Designing a minibinder against a RelE/StbE family toxin

The target is a type II toxin-antitoxin mRNA interferase of the RelE/StbE family from the Parcubacteria group, possibly a single domain of it. Its site combines lysine-rich helical surface with neighboring strands. All structures and affinities here are computational predictions, and none comes from an assay.

Target sequence: MHILYHKDFKKDYKKAPKKVREQFKERRTLFEQDRAHPLLEDHPLKQNWQGTRSFNINCDWRVVYRLLAEGVVEIVAMGTHHQLYGK

Starting binder, 94 residues: GMTLKEIVKKLAELANEVVSAKTEAEYYEALYKFDAFDMQFDEPTPVEEILEAIESLGYKVERKTSDGDEELVVPLKNRGGKLIFSEYYVYVEQ

The binder's second helix lies against target His2, Leu4, Tyr5, Phe9 and Tyr13, while the following loop and two strands meet the target's lysines. Each mutant is compared with the parent sequence, meaning the best design so far. Mutations always refer to the binder.

The first mutant combines D42H and Y89K, and its predicted affinity is much lower. No reliable pose emerges. In the parent, loop residue Asp42 forms a salt bridge with target Lys25, and strand residue Tyr89 rests against target Lys10 and Lys11. Removing an acid and adding a base probably both suit this positive surface poorly.

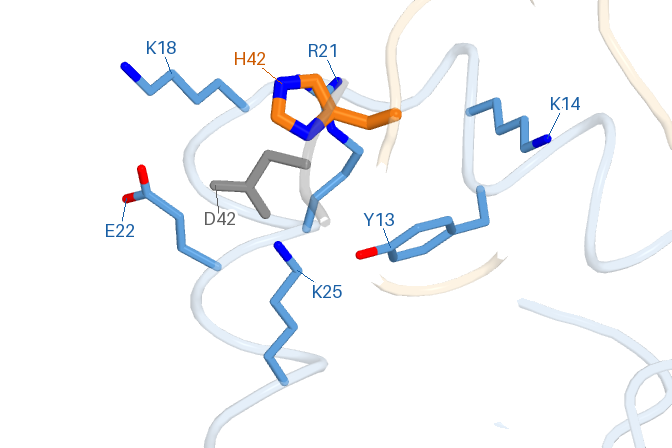
D42H near target Lys14, Arg21 and Lys25, with the old side chain gray, the new one orange and target residues blue. Only one of the repeated predictions is pictured each time, with dashes for its possible hydrogen bonds; only those that persist from model to model count as bonds in the text.

With Y32D and M39W, predicted affinity also falls sharply, and the pose is uncertain. Both positions are in the second helix, where Tyr32 covers target His2 and Leu4, and Met39 sits against target Tyr5, Phe9 and Tyr13. Aspartate offers little nonpolar surface, and tryptophan may be too bulky.

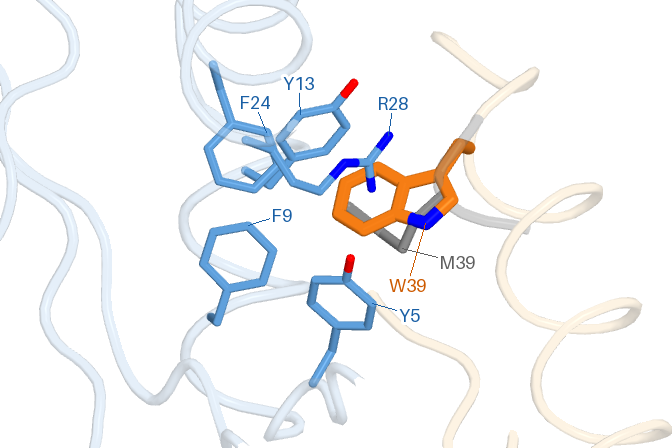
M39W among target Tyr5, Phe9 and Tyr13.

D35H with T45E leaves predicted affinity essentially unchanged, so the parent stays. Helix residue Asp35 hydrogen bonds to the backbone of target Tyr5 and pairs with target Lys10. Histidine still touches Tyr5 but keeps only a hydrogen bond to Lys10. In the loop, Glu45 turns threonine's hydrogen bond with target Lys14 into a salt bridge, perhaps offsetting the loss.

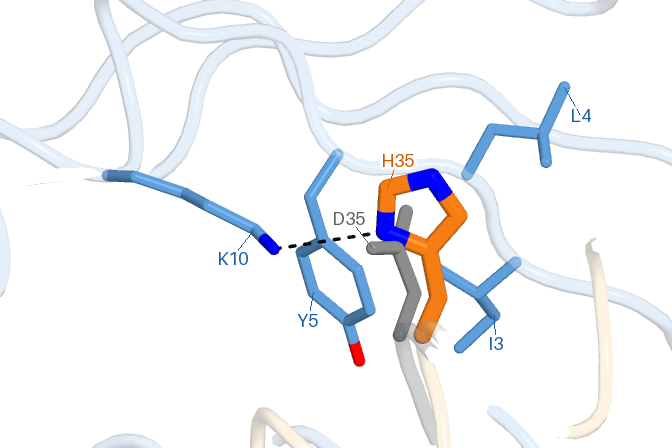
D35H beside target Tyr5 and Lys10.

Pairing Y32I with Y89K gives much lower predicted affinity and no dependable pose. Isoleucine lacks the ring that reaches target His2, and lysine again brings positive charge toward target Lys10 and Lys11. Either could be responsible.

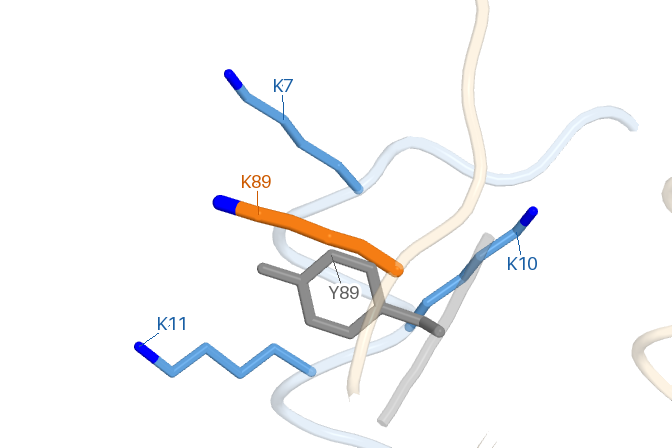
Y89K near target Lys7, Lys10 and Lys11.

For Q40W with D42K, predicted affinity is lower. Helix residue Gln40 only grazes target Lys25, whereas tryptophan lies against target Tyr5, Phe24, Lys25 and Arg28. However, Lys42 gives up the salt bridge to Lys25 and sits near the like charge of target Lys14. The binder shifts, pulling its Leu31 and Tyr32 off the target's strands. The added packing apparently cannot pay for these changes.

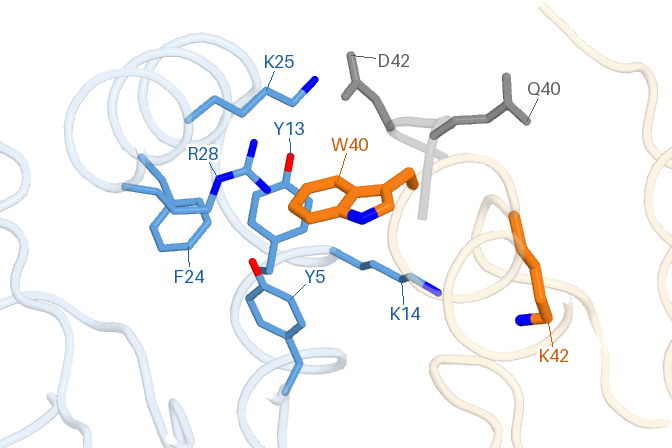
D42K and Q40W near target Tyr5, Lys14, Phe24 and Lys25, with the old binder laid onto the new pose.

The next mutant carries M39I and K64R, and predicted affinity is much higher. Ile39 keeps methionine's contacts with target Tyr5, Phe9 and Tyr13, and its backbone hydrogen bond moves from target Arg28 to Tyr13. Binder Asp35 now touches target Leu4, and binder Ala36 meets Tyr5, although Asp42 loses its salt bridge. Position 64, in the first strand, has no lasting target contact with either side chain. The helix may be better seated, but neither mutation can be credited alone. This mutant becomes the parent sequence.

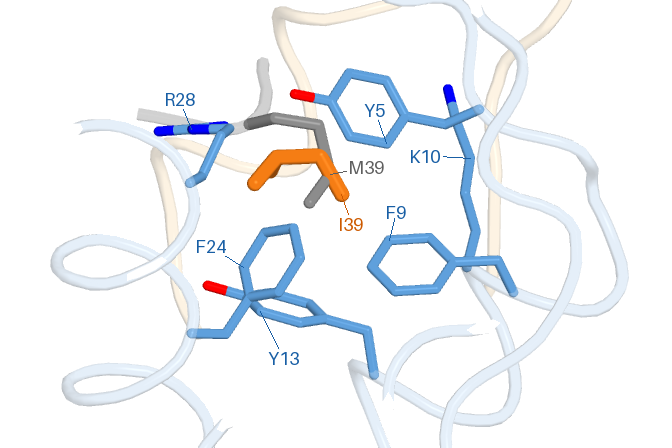
M39I among target Tyr5, Phe9 and Tyr13.

K22E with I39M lowers predicted affinity greatly. Loop position 22 stays out of steady contact with the target. Met39 reaches the same aromatic residues, plus target Lys10, but lacks the backbone bond to Tyr13, and the recent gains at binder Asp35 and Ala36 disappear. The cause could be this reseating or an indirect effect of Glu22.

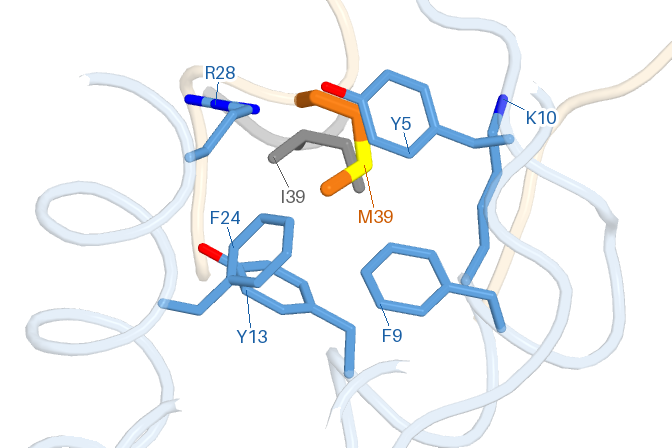
I39M beside target Tyr5, Phe9, Lys10 and Tyr13.

Y32Q and F41N together yield far lower predicted affinity. Gln32 hydrogen bonds to target His2 but no longer covers Leu4. In the loop, Phe41 makes a backbone hydrogen bond to target Lys14, which Asn41 hardly reaches. Binder Asp35 also loses its bond to the backbone of target Tyr5. New salt bridges from binder Asp38 and Asp42 seem not to compensate.

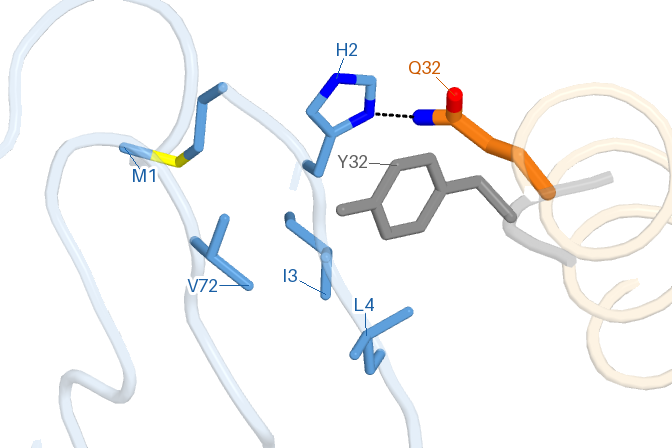
Y32Q near target His2 and Leu4.

When F41Q is combined with E43A, predicted affinity again drops steeply. Both loop positions lose their backbone hydrogen bonds to target Lys14. Since these bonds use the main chain, the substitutions probably act by changing how the loop lies. Removing Glu43 also takes negative charge away from a basic surface.

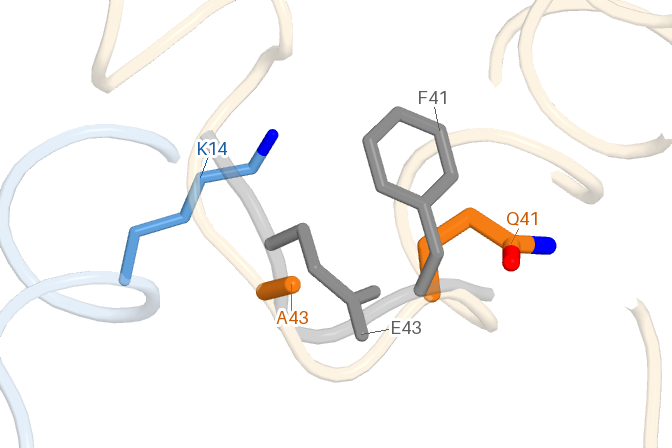
F41Q and E43A near target Lys14.

The mutant with D35E and Y89M has much lower predicted affinity, and its placement is unresolved. Glutamate keeps the charge of Asp35 but may be too long to engage both the backbone of target Tyr5 and Lys10. Methionine removes the flat ring that lies along target Lys7, Lys10 and Lys11.

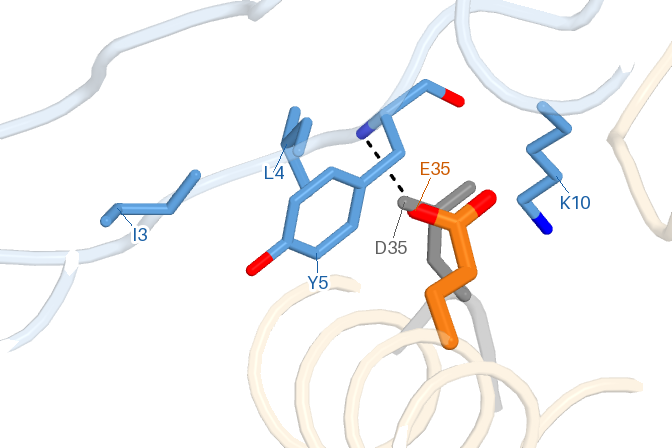
D35E near target Leu4, Tyr5 and Lys10.

D35W with D38F likewise brings a large fall in predicted affinity, with no trustworthy pose. In the parent, both helix aspartates form salt bridges with target Lys10. Large aromatic side chains cannot balance that charge and may crowd the helix away.

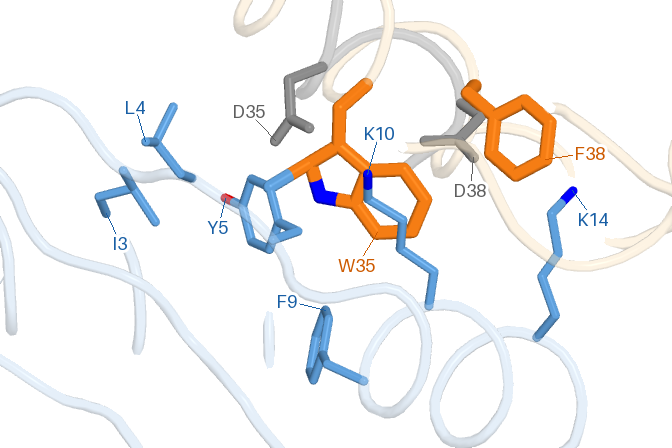
D35W and D38F near target Tyr5, Lys10 and Lys14.

For Y32L and F41L, predicted affinity is far lower. Leu32 still touches target Leu4 but loses His2, and Leu41 loses the backbone bond to target Lys14. Salt bridges appear at binder Asp38 and Asp42, yet the result suggests that nonpolar character alone is not enough at one or both positions.

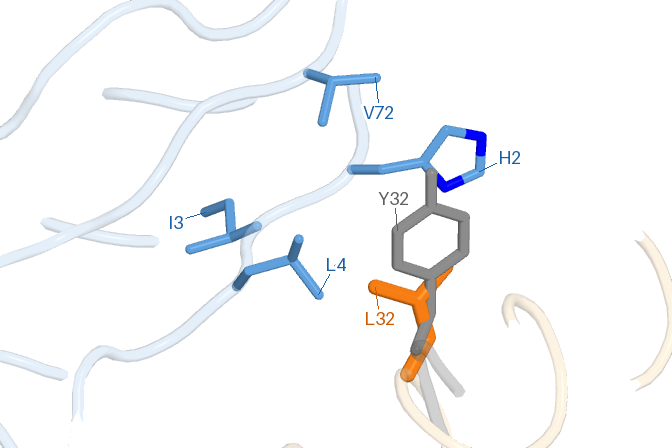
Y32L beside target His2 and Leu4.

Combining D38Q with Y91L lowers predicted affinity. Gln38 keeps a backbone bond to target Lys14 but gives up packing and charge pairing with Lys10. In the fourth strand, Leu91 touches target Lys7 as tyrosine does. The lost salt bridge is a plausible cause, though binder Leu31 also leaves target Leu4.

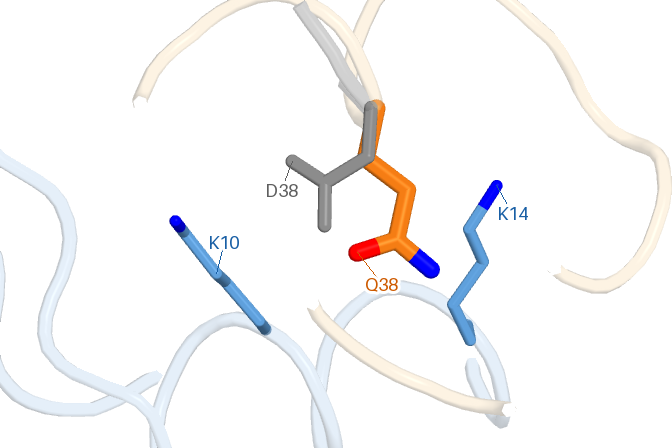
D38Q near target Lys10 and Lys14.

With A12V and I39M, predicted affinity is much higher. Position 12, in the first helix, makes no steady target contact before or after. Met39 retains the packing on target Tyr5, Phe9 and Tyr13, without the backbone bond to Tyr13. Binder Tyr28 now settles on target Leu4, Leu68 and Val72, while binder Tyr32 and Asp35 release Leu4. Because I39M also occurs in the much poorer K22E mutant, its partner mutation evidently matters. Val12 may adjust the binder's internal packing and so bring Tyr28 to this nonpolar patch. Both mutations pass into the new parent sequence.

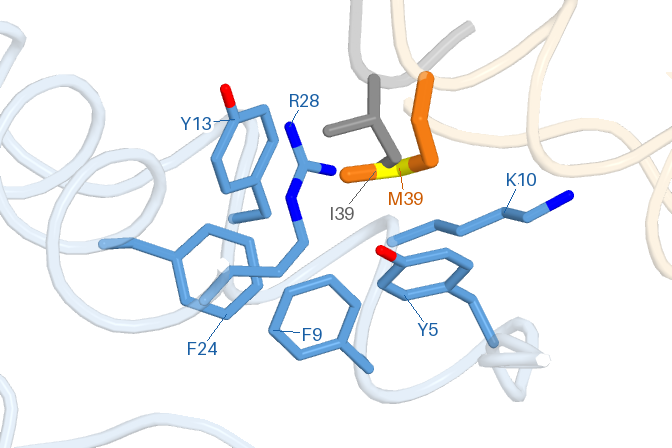
I39M against target Tyr5, Phe9 and Tyr13.

L31V with F41H makes no appreciable difference to predicted affinity, and the parent is retained. The smaller Val31 still meets target Leu4 from the second helix. In this parent Phe41 only brushes target Lys14, as does histidine, which may explain why replacing it is now tolerated.

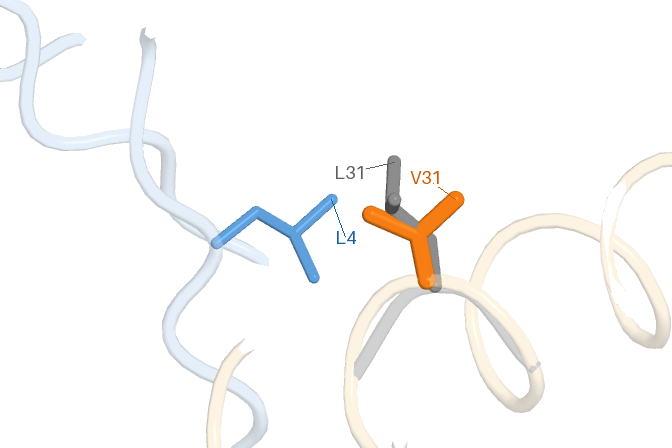
L31V beside target Leu4.

Predicted affinity is about the same for D69N with Y89F, so neither is kept. In the second strand, Asn69 exchanges a salt bridge with target Lys11 for a hydrogen bond. Phe89 loses Lys11 but stays on target Lys7 and Lys10. Given the lysine and methionine mutants, the ring at position 89 seems more important than its hydroxyl.

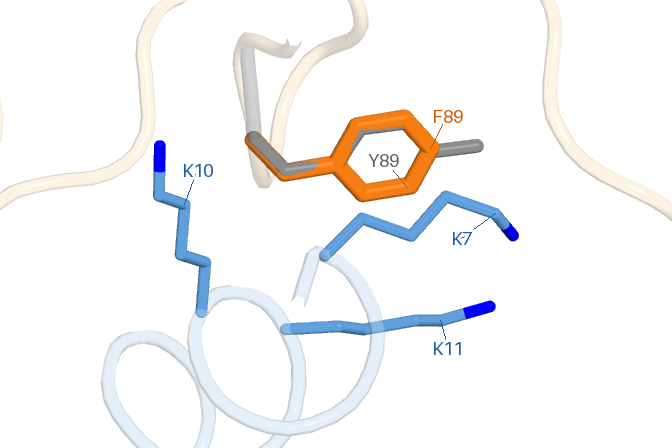
Y89F beside target Lys7, Lys10 and Lys11.

D35P and Y88F produce much lower predicted affinity. Pro35 touches target Tyr5 but loses the bond to its backbone and the salt bridge with Lys10, and proline tends to distort a helix. Loop residue Phe88 keeps tyrosine's contacts with target Lys11 and Lys15 but loses Lys14. Binder Tyr28 leaves its patch, which Tyr32 only partly takes over. Proline is the likelier cause, though it is not tested alone.

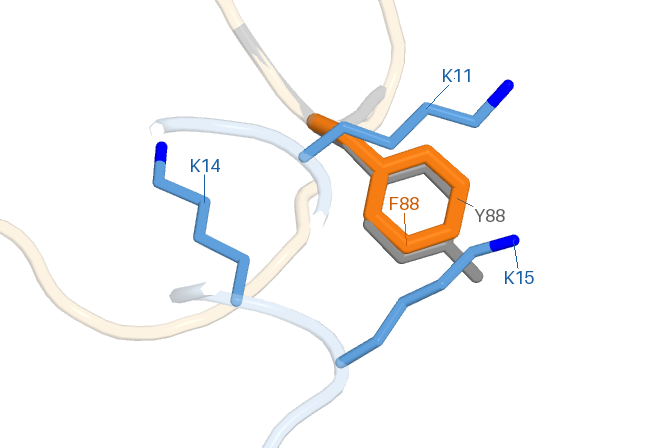
Y88F near target Lys11, Lys14 and Lys15.

For I54V with R64K, predicted affinity holds level, and the parent stays. Neither position 54, in the third helix, nor position 64 has a stable target contact before or after. Arginine at 64 therefore appears dispensable in this background.

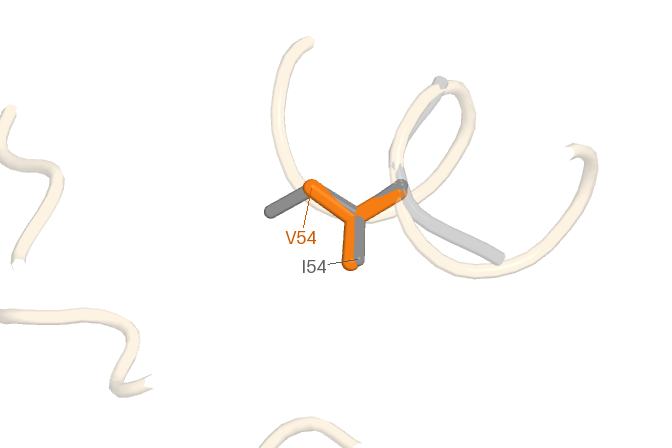
I54V, with no target residue close enough to be drawn.

The best design overall is the mutant made with A12V and I39M. Its predicted affinity is much higher than that of the starting binder, and its interface is modelled with confidence. Because position 39 returns to methionine, it differs from the start only by A12V and K64R, neither of which steadily touches the target.

Final binder: GMTLKEIVKKLVELANEVVSAKTEAEYYEALYKFDAFDMQFDEPTPVEEILEAIESLGYKVERRTSDGDEELVVPLKNRGGKLIFSEYYVYVEQ

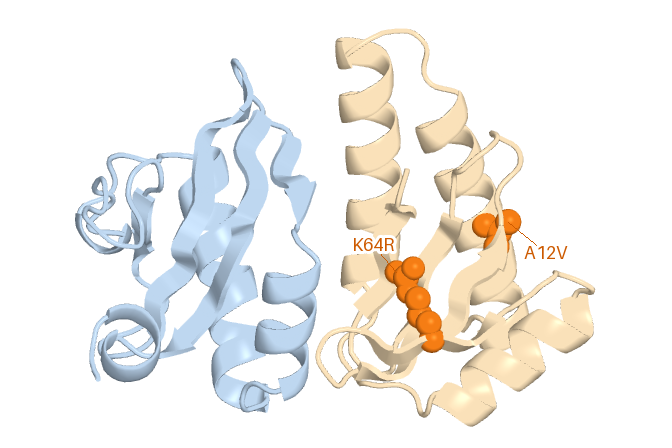
The final complex, with the target pale blue, the binder pale orange and side chains that differ from the start as orange spheres.

The predictions favor a binder that covers the target's nonpolar patches and surrounds its basic residues with acids and aromatic rings. On the second helix, they favor Tyr28 over target Leu4, Leu68 and Val72, leucine or valine at 31, and Tyr32 against target His2. Methionine or isoleucine at 39 suits target Tyr5, Phe9 and Tyr13, depending on the rest of the binder. Asp35 and Asp38 pair with target Lys10, and Asp42 and Glu43 with target Lys25 and Arg21. Binder Tyr88, Tyr89 and Tyr91 lie along the target's lysines, with phenylalanine tolerated at 89, as is histidine at 35 alongside Glu45.

The predictions disfavor positive charge at 42 or 89, nonaromatic residues at 32 or 89, proline, tryptophan or glutamate at 35, tryptophan at 39, and loss of the acid at 38. These preferences are inferred from paired mutations, so each is provisional. Positions away from the interface also deserve attention, since they may influence how the contact helix sits on the target.